# Point mutations in a minibinder against a stress-response A/B barrel protein

The starting design was a 78-residue helical minibinder that sat against loops and an adjoining strand of its target, a stress-response A/B barrel domain-containing protein from Verrucomicrobiae. Structures and mutation effects alike came from computational prediction, with nothing measured in a laboratory.

Target sequence: MVHQLALYKLHPGVTEEILEEMIRRTRSLLLKVPEVMAVRSGRRIDPGSEWPFFVGLDFENRAKQRIFLDDAVHHKFLSDVIRPYTLEKMVLDYELEPGKNVKYS

Starting design: SALRLIRDFEREARRVRSIEEGRRLAMRVLAELERSGSGIPPGFLAVSVQLVSSGKAKTRADLVRFARSLLKAYRRAQ

Modelled complex:
Amino acid sequence: MVHQLALYKLHPGVTEEILEEMIRRTRSLLLKVPEVMAVRSGRRIDPGSEWPFFVGLDFENRAKQRIFLDDAVHHKFLSDVIRPYTLEKMVLDYELEPGKNVKYS
Amino acid sequence: SALRLIRDFEREARRVRSIEEGRRLAMRVLAELERSGSGIPPGFLAVSVQLVSSGKAKTRADLVRFARSLLKAYRRAQ
Repeated sequence: MVHQLALYKLHPGVTEEILEEMIRRTRSLLLKVPEVMAVRSGRRIDPGSEWPFFVGLDFENRAKQRIFLDDAVHHKFLSDVIRPYTLEKMVLDYELEPGKNVKYS
Repeated sequence: SALRLIRDFEREARRVRSIEEGRRLAMRVLAELERSGSGIPPGFLAVSVQLVSSGKAKTRADLVRFARSLLKAYRRAQ
């Protein structure tokens, strides 16, 4: 299983209201993509954090991730959420074991 | 060109005598970027106008950081 972690620096004009909308749109858009197994997104706890916004995505494998990267919904997400409101990104890919990293509640 | 306009803005923002002068300069730059079709996303420009007009850019350093953010957005759009 592949986990993609993307961290973003934000335009200084982004308000908490805009950030909440970015988080909501990230979830609503990216869960529509069949290859995406999970979407995580959130904001910093510390107001001074260099990376105030993140997106975590799970894929079965690298082939599914590549299909996602070319998907029209992914491009709409970039156009609607990322490009208007972000300045920089750091994207890291990880291998993880399915279901082994969660605790039942 | 949009690149030269943004570069000139960064340089002039360091030299403004008051933050009010800097905000007026920033607003002129944003209007020209919108008019000239810089490739910068309209939403980015709209948030930039809001940043400047609301007074959230309070110092010359804030305006220089803003100019650098415009440069990054311009390069990303190329």

On binder helix 3, Phe44, Val47 and Leu51 gathered around target His11, to which binder Ser48 made a hydrogen bond. Pro41, in the preceding binder loop, rested on target Arg83. From binder helix 4, Ser69, Lys72 and Arg76 met target Leu87, Glu88 and Thr86, respectively. Each round tested one mutation on the working design, the best variant up to that point.

## Round 1: L51I

Binder Leu51, which lay against target His11, Pro12 and Gly13, was changed to isoleucine. The predicted effect was negative, and leucine was kept. The variant could not be placed reliably on the target. Isoleucine is similarly hydrophobic but branches closer to the backbone, so its shape may have suited the helix or the target loop less well.

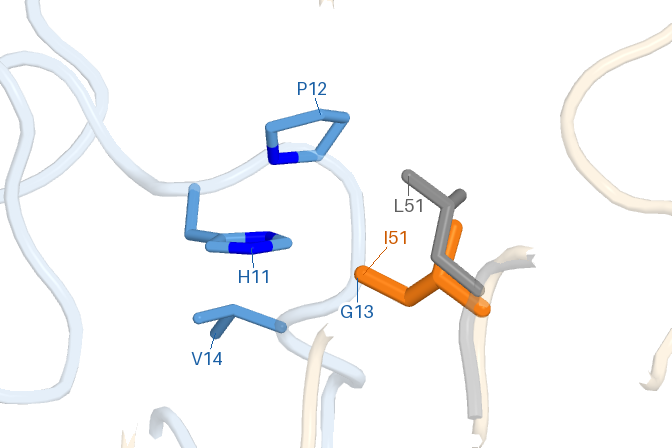
L51I overlaid on the earlier pose, with the old side chain gray, the new one orange and target His11, Pro12, Gly13 and Val14 blue. These views use one predicted model apiece and draw its polar contacts as dashes; some don't hold up in repeat predictions, and the text doesn't count them.

## Round 2: K56R

Arginine replaced Lys56, a binder loop residue that only grazed target Thr15. Computed binding went up, and K56R entered the working design. Arg56 formed a hydrogen bond to the backbone of target Gly13, while target His11 gained a backbone hydrogen bond from binder Phe44 and lost its packing with binder Leu51. Arginine's long reach and multiple hydrogen-bond donors probably suited the exposed loop backbone.

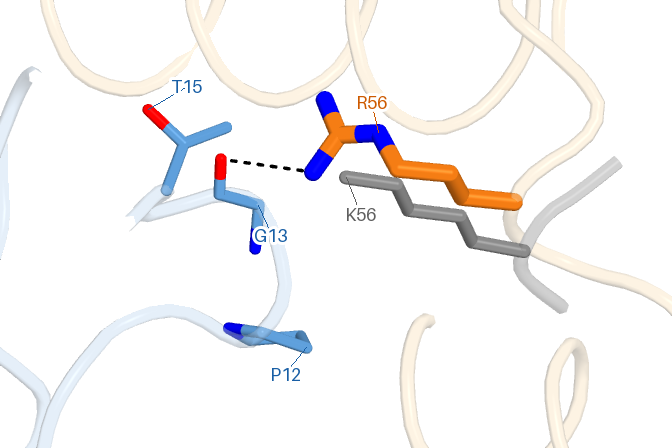
K56R beside target Pro12, Gly13 and Thr15.

## Round 3: L51S

Binder Leu51, now resting on target Pro12 and Gly13, was mutated to serine. Predicted binding was much weaker, so the mutation was dropped. No dependable bound arrangement emerged. A small polar side chain would be expected to leave much of the proline ring uncovered.

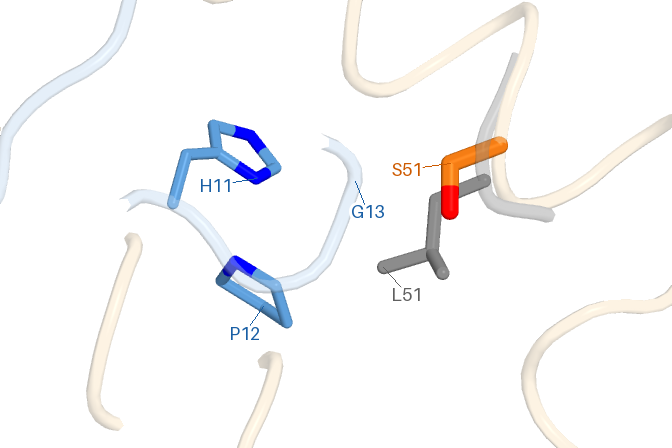
L51S superimposed on the earlier pose, with target His11, Pro12 and Gly13.

## Round 4: R56Y

Tyrosine took the place of binder Arg56, the hydrogen-bond partner of the target Gly13 backbone. This was predicted to weaken binding greatly, and arginine stayed. The variant's position was uncertain, but a rigid aromatic ring plausibly could not present a donor where the flexible arginine had.

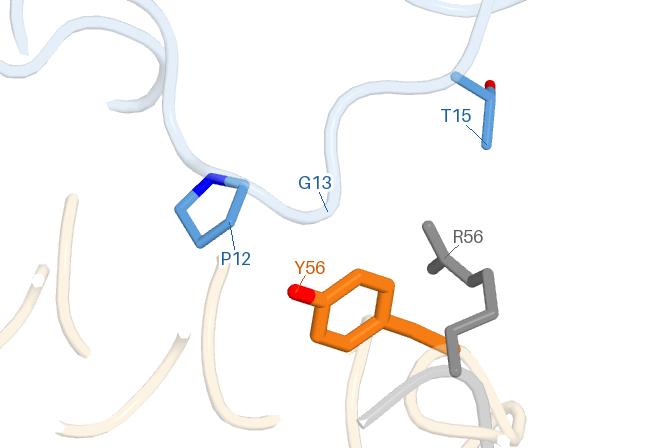
R56Y near target Pro12, Gly13 and Thr15.

## Round 5: L51N

Asparagine was substituted for binder Leu51, which covered target Pro12 and Gly13. Computed binding went down sharply, leaving the working design unchanged. The complex was too uncertain for contacts to be assigned. Asparagine roughly shares leucine's branched outline, which suggests that nonpolar character mattered here as well as shape.

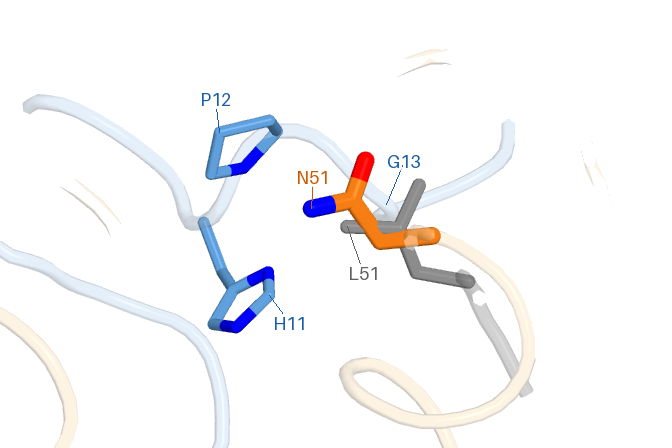
L51N with target His11, Pro12 and Gly13.

## Round 6: V47N

Val47 on binder helix 3, nestled among target His11, Gly13 and Tyr85, became asparagine. The predicted effect was strongly negative, and valine was retained. No clear binding mode was found. Burying an amide at this spot would probably have stripped it of water without supplying suitable hydrogen-bond partners.

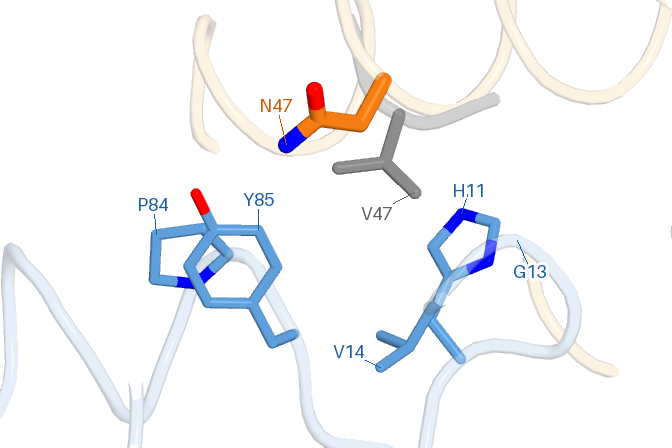
V47N overlaid on the earlier pose, among target His11, Gly13, Val14, Pro84 and Tyr85.

## Round 7: S48Q

This round exchanged Ser48 on binder helix 3, hydrogen-bonded to target His11, for glutamine. Predicted binding became far weaker, and serine remained. The variant had no trustworthy placement. Glutamine can also form hydrogen bonds, but it was likely too long for a site where the helix ran close to the histidine.

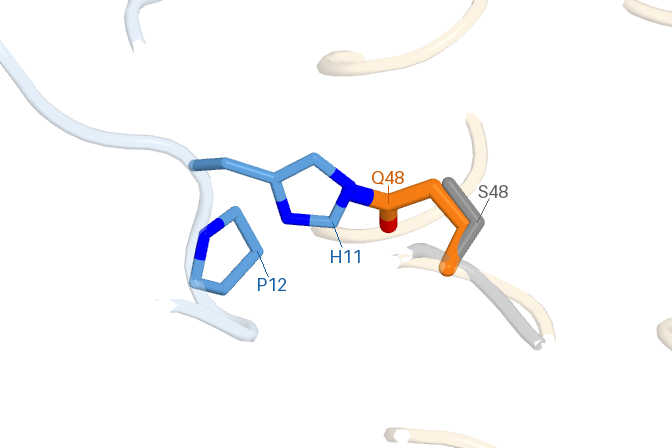
S48Q laid onto the earlier pose beside target His11 and Pro12.

## Round 8: K72S

Lys72 on binder helix 4, which lay along target Glu88 and formed a salt bridge with it, was shortened to serine. Computed binding went down, and the mutation was not carried forward. Ser72 made a hydrogen bond to the backbone of target Leu87, and binder Arg76 gained packing against the same leucine. These contacts apparently did not make up for the lost charge pair.

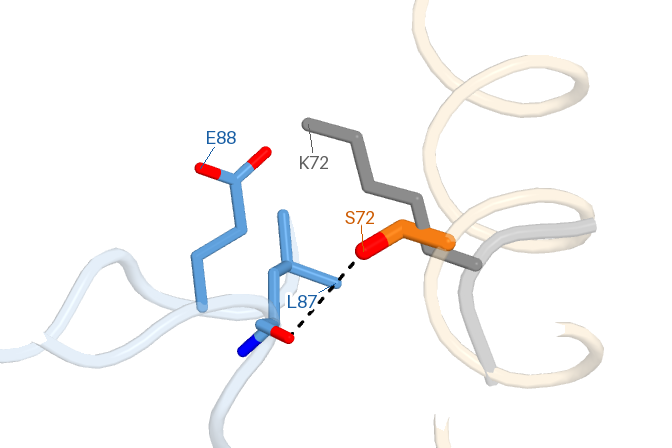
K72S opposite target Leu87 and Glu88.

## Round 9: R76K

Lysine replaced Arg76 on binder helix 4, which in the working design made hydrogen bonds to the backbones of target Arg83 and Thr86 and to the Thr86 side chain. The mutation was predicted to weaken binding and was set aside. Its contacts could not be established. Because the positive charge was preserved, the loss may reflect arginine's ability to bridge several acceptors at once.

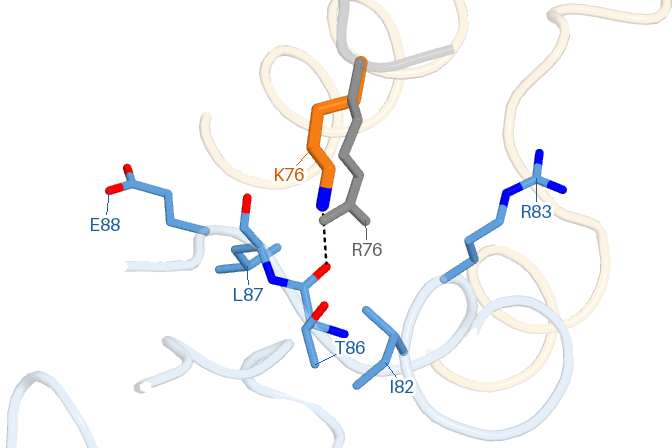
R76K with target Ile82, Arg83, Thr86, Leu87 and Glu88.

## Round 10: V47F

Binder Val47, in contact with target His11, Gly13 and Tyr85, was mutated to phenylalanine. A large negative effect was predicted, so valine stayed. The model gave no reliable complex. The ring was probably too bulky, and together with V47N this suggested a site restrictive in both size and polarity.

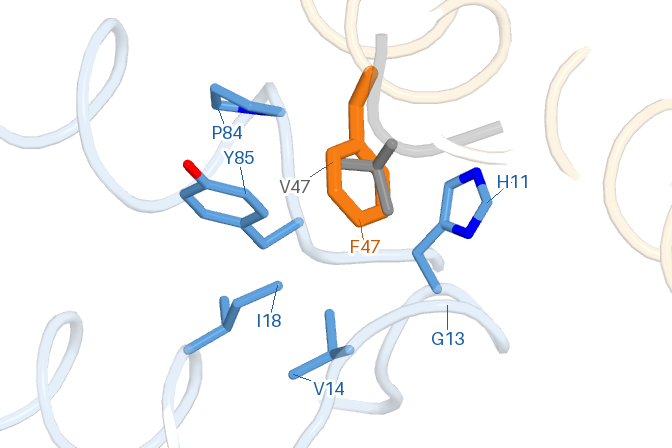
V47F among target His11, Gly13, Val14, Ile18, Pro84 and Tyr85.

## Round 11: G43I

Isoleucine was introduced at Gly43 of binder helix 3, which made only glancing contact with target Pro84. Computed binding fell steeply, and glycine was kept. How the variant would sit was unresolved. A branched side chain at this close approach may have held the helix away from the target.

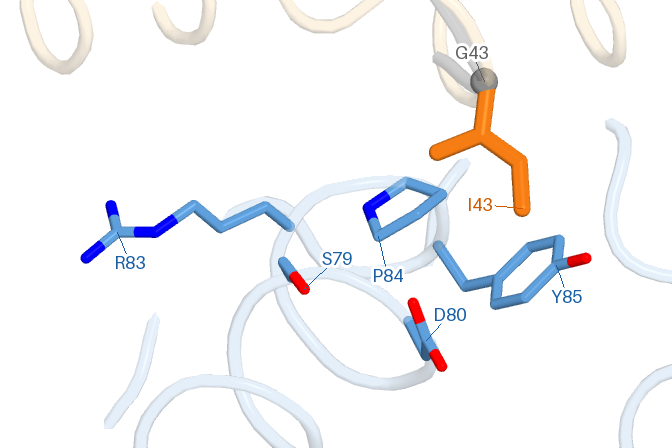
G43I superimposed on the earlier pose near target Ser79, Asp80, Arg83, Pro84 and Tyr85.

## Round 12: G43D

The same binder glycine, at the edge of target Pro84, was changed to aspartate. Predicted binding was much weaker, and the working design stood. Again there was no credible bound pose. That a charged and a hydrophobic residue fared alike suggested a shortage of room, although burying a charge could have added to the cost.

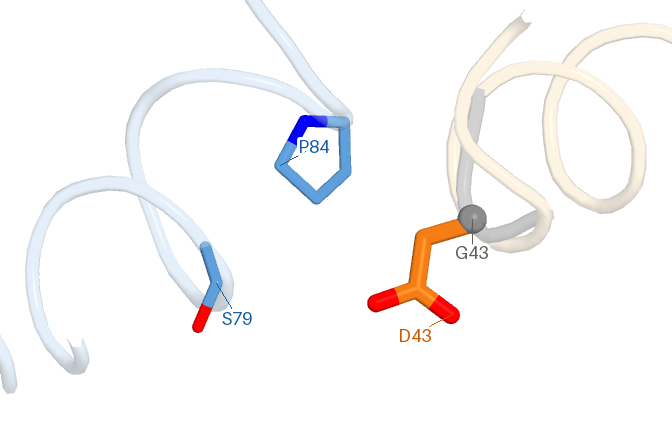
G43D overlaid on the earlier pose, with target Ser79 and Pro84.

## Round 13: S69A

Ser69 on binder helix 4, which leaned on target Leu87, became alanine. The predicted effect was positive, and S69A joined K56R in the working design. Ala69 touched target Pro12 as well as Leu87. Binder Ser48 gained a backbone hydrogen bond to target His11, while binder Pro41 lost contact with target Arg83. A methyl group likely suited the two nonpolar neighbors better than a hydroxyl, and alanine also tends to stabilize helices.

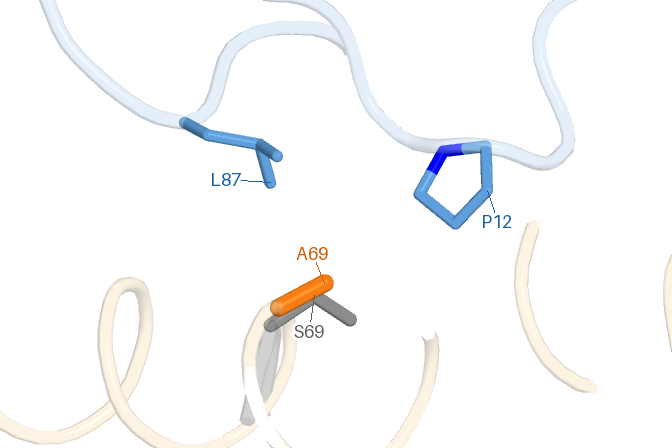
S69A with target Pro12 and Leu87.

## Round 14: F66L

Leucine replaced Phe66 on binder helix 4, which had rested against target His11. The mutation was predicted to strengthen binding greatly and was carried forward. Leu66 hardly reached the histidine, and the backbone hydrogen bond from binder Ser48 to that residue disappeared. The contacts therefore did not explain the gain. The smaller side chain may have eased crowding near the histidine or within the binder.

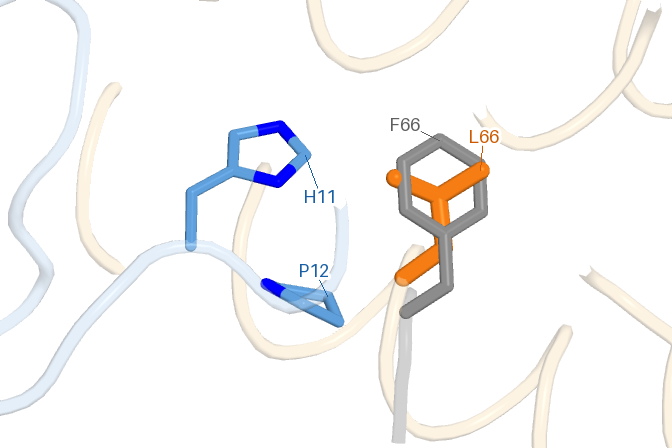
F66L beside target His11 and Pro12.

## Round 15: F44Y

Tyrosine was substituted for Phe44 on binder helix 3, which contacted target His11, Pro84 and Leu87 and made a backbone hydrogen bond to the histidine. Computed binding dropped substantially, so phenylalanine was retained. Tyr44 still lay against target His11 and Pro84, but the hydrogen bond was gone, and target Leu87 lost its packing with both this residue and binder Ala69. The added hydroxyl probably fitted poorly in a snug site and disturbed its neighbors.

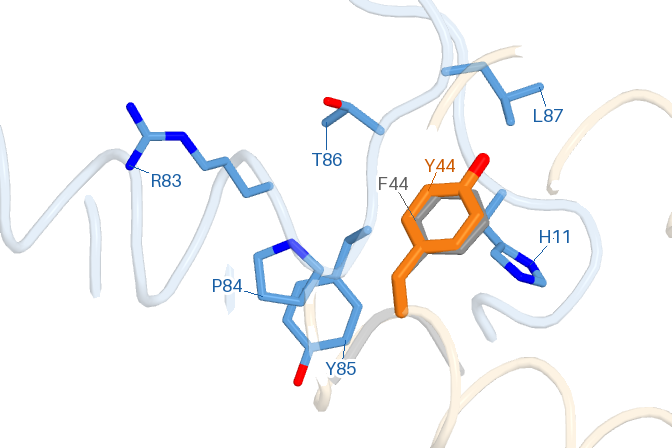
F44Y among target His11, Arg83, Pro84, Tyr85, Thr86 and Leu87.

## Round 16: F44V

Binder Phe44, spanning target His11, Pro84 and Leu87, was next mutated to valine. The predicted effect was large and negative, and the mutation was discarded. The variant could not be positioned with any certainty. Valine, though hydrophobic, was presumably too short to link these separate stretches of the target.

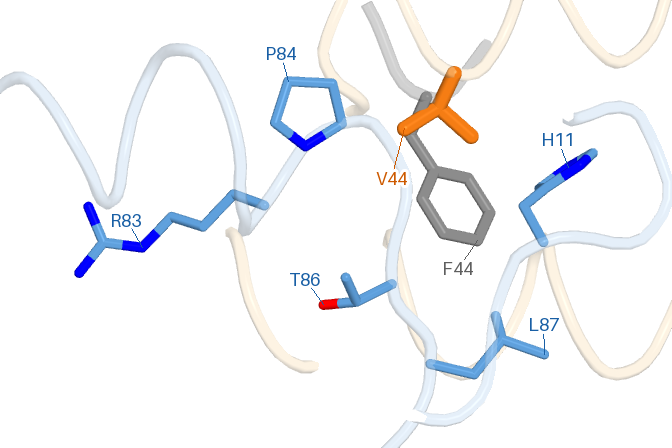
F44V with target His11, Arg83, Pro84, Thr86 and Leu87.

## Round 17: R56K

Binder Arg56, still hydrogen-bonded to the target Gly13 backbone, was returned to lysine with S69A and F66L present. Predicted binding was far weaker, and arginine was kept. Lys56 merely brushed target Thr15, and binder Phe44 lost its backbone hydrogen bond to target His11. This mirrored round 2 and suggested that arginine helped seat the target loop against helix 3.

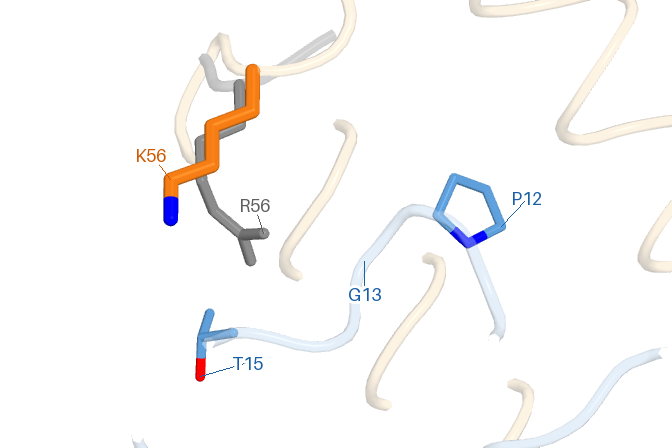
R56K near target Pro12, Gly13 and Thr15.

## Round 18: L51Q

Glutamine replaced binder Leu51 where it met target Pro12 and Gly13. Computed binding went down markedly, and leucine remained. Gln51 touched the same two residues, so the contacts alone did not account for the drop. As with serine and asparagine, a polar group was probably a poor match for this surface, while the isoleucine result implied a further need for leucine's shape.

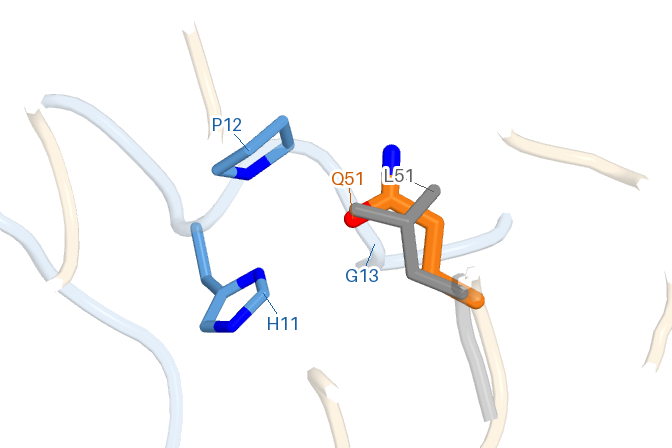
L51Q beside target His11, Pro12 and Gly13.

## The design with K56R, F66L and S69A

The best design overall was the one reached in round 14, combining K56R, F66L and S69A. Its predicted binding was far stronger than that of the starting design. The interface was modelled with confidence and again included the contact between binder Pro41 and target Arg83.

Final design: SALRLIRDFEREARRVRSIEEGRRLAMRVLAELERSGSGIPPGFLAVSVQLVSSGRAKTRADLVRLARALLKAYRRAQ

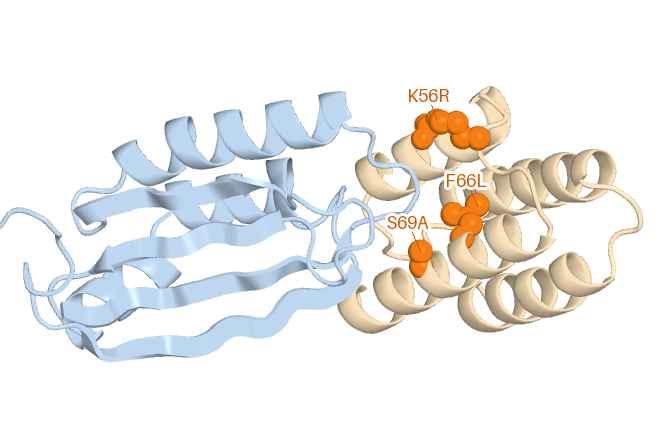
The whole final complex, with the target pale blue, the binder pale orange and the side chains changed by K56R, F66L and S69A as orange spheres.

## What the predictions favored

The predictions favored a closely fitted, largely nonpolar binder face around target His11 and the neighboring loops. On binder helix 3, this meant phenylalanine at 44 to span target His11, Pro84 and Leu87, a compact valine at 47, and leucine at 51 over target Pro12 and Gly13. Small residues were preferred alongside them: glycine at 43 and a hydrogen-bonding serine at 48. On binder helix 4, alanine was favored over serine at 69, and leucine over phenylalanine at 66, the latter for reasons the contacts left unclear.

Around this core, the predictions favored long basic side chains. Binder positions 56 and 76 did best with arginine, which reached the backbones of target Gly13 and Thr86, respectively, and position 72 with a lysine paired to target Glu88.

The binder changes to avoid, by these predictions, were polar residues at 47 or 51, added bulk at 43, 47 or 48, and loss of the salt bridge at 72. Even chemically similar replacements were disfavored, including tyrosine or valine at 44, isoleucine at 51, and lysine at 56 or 76.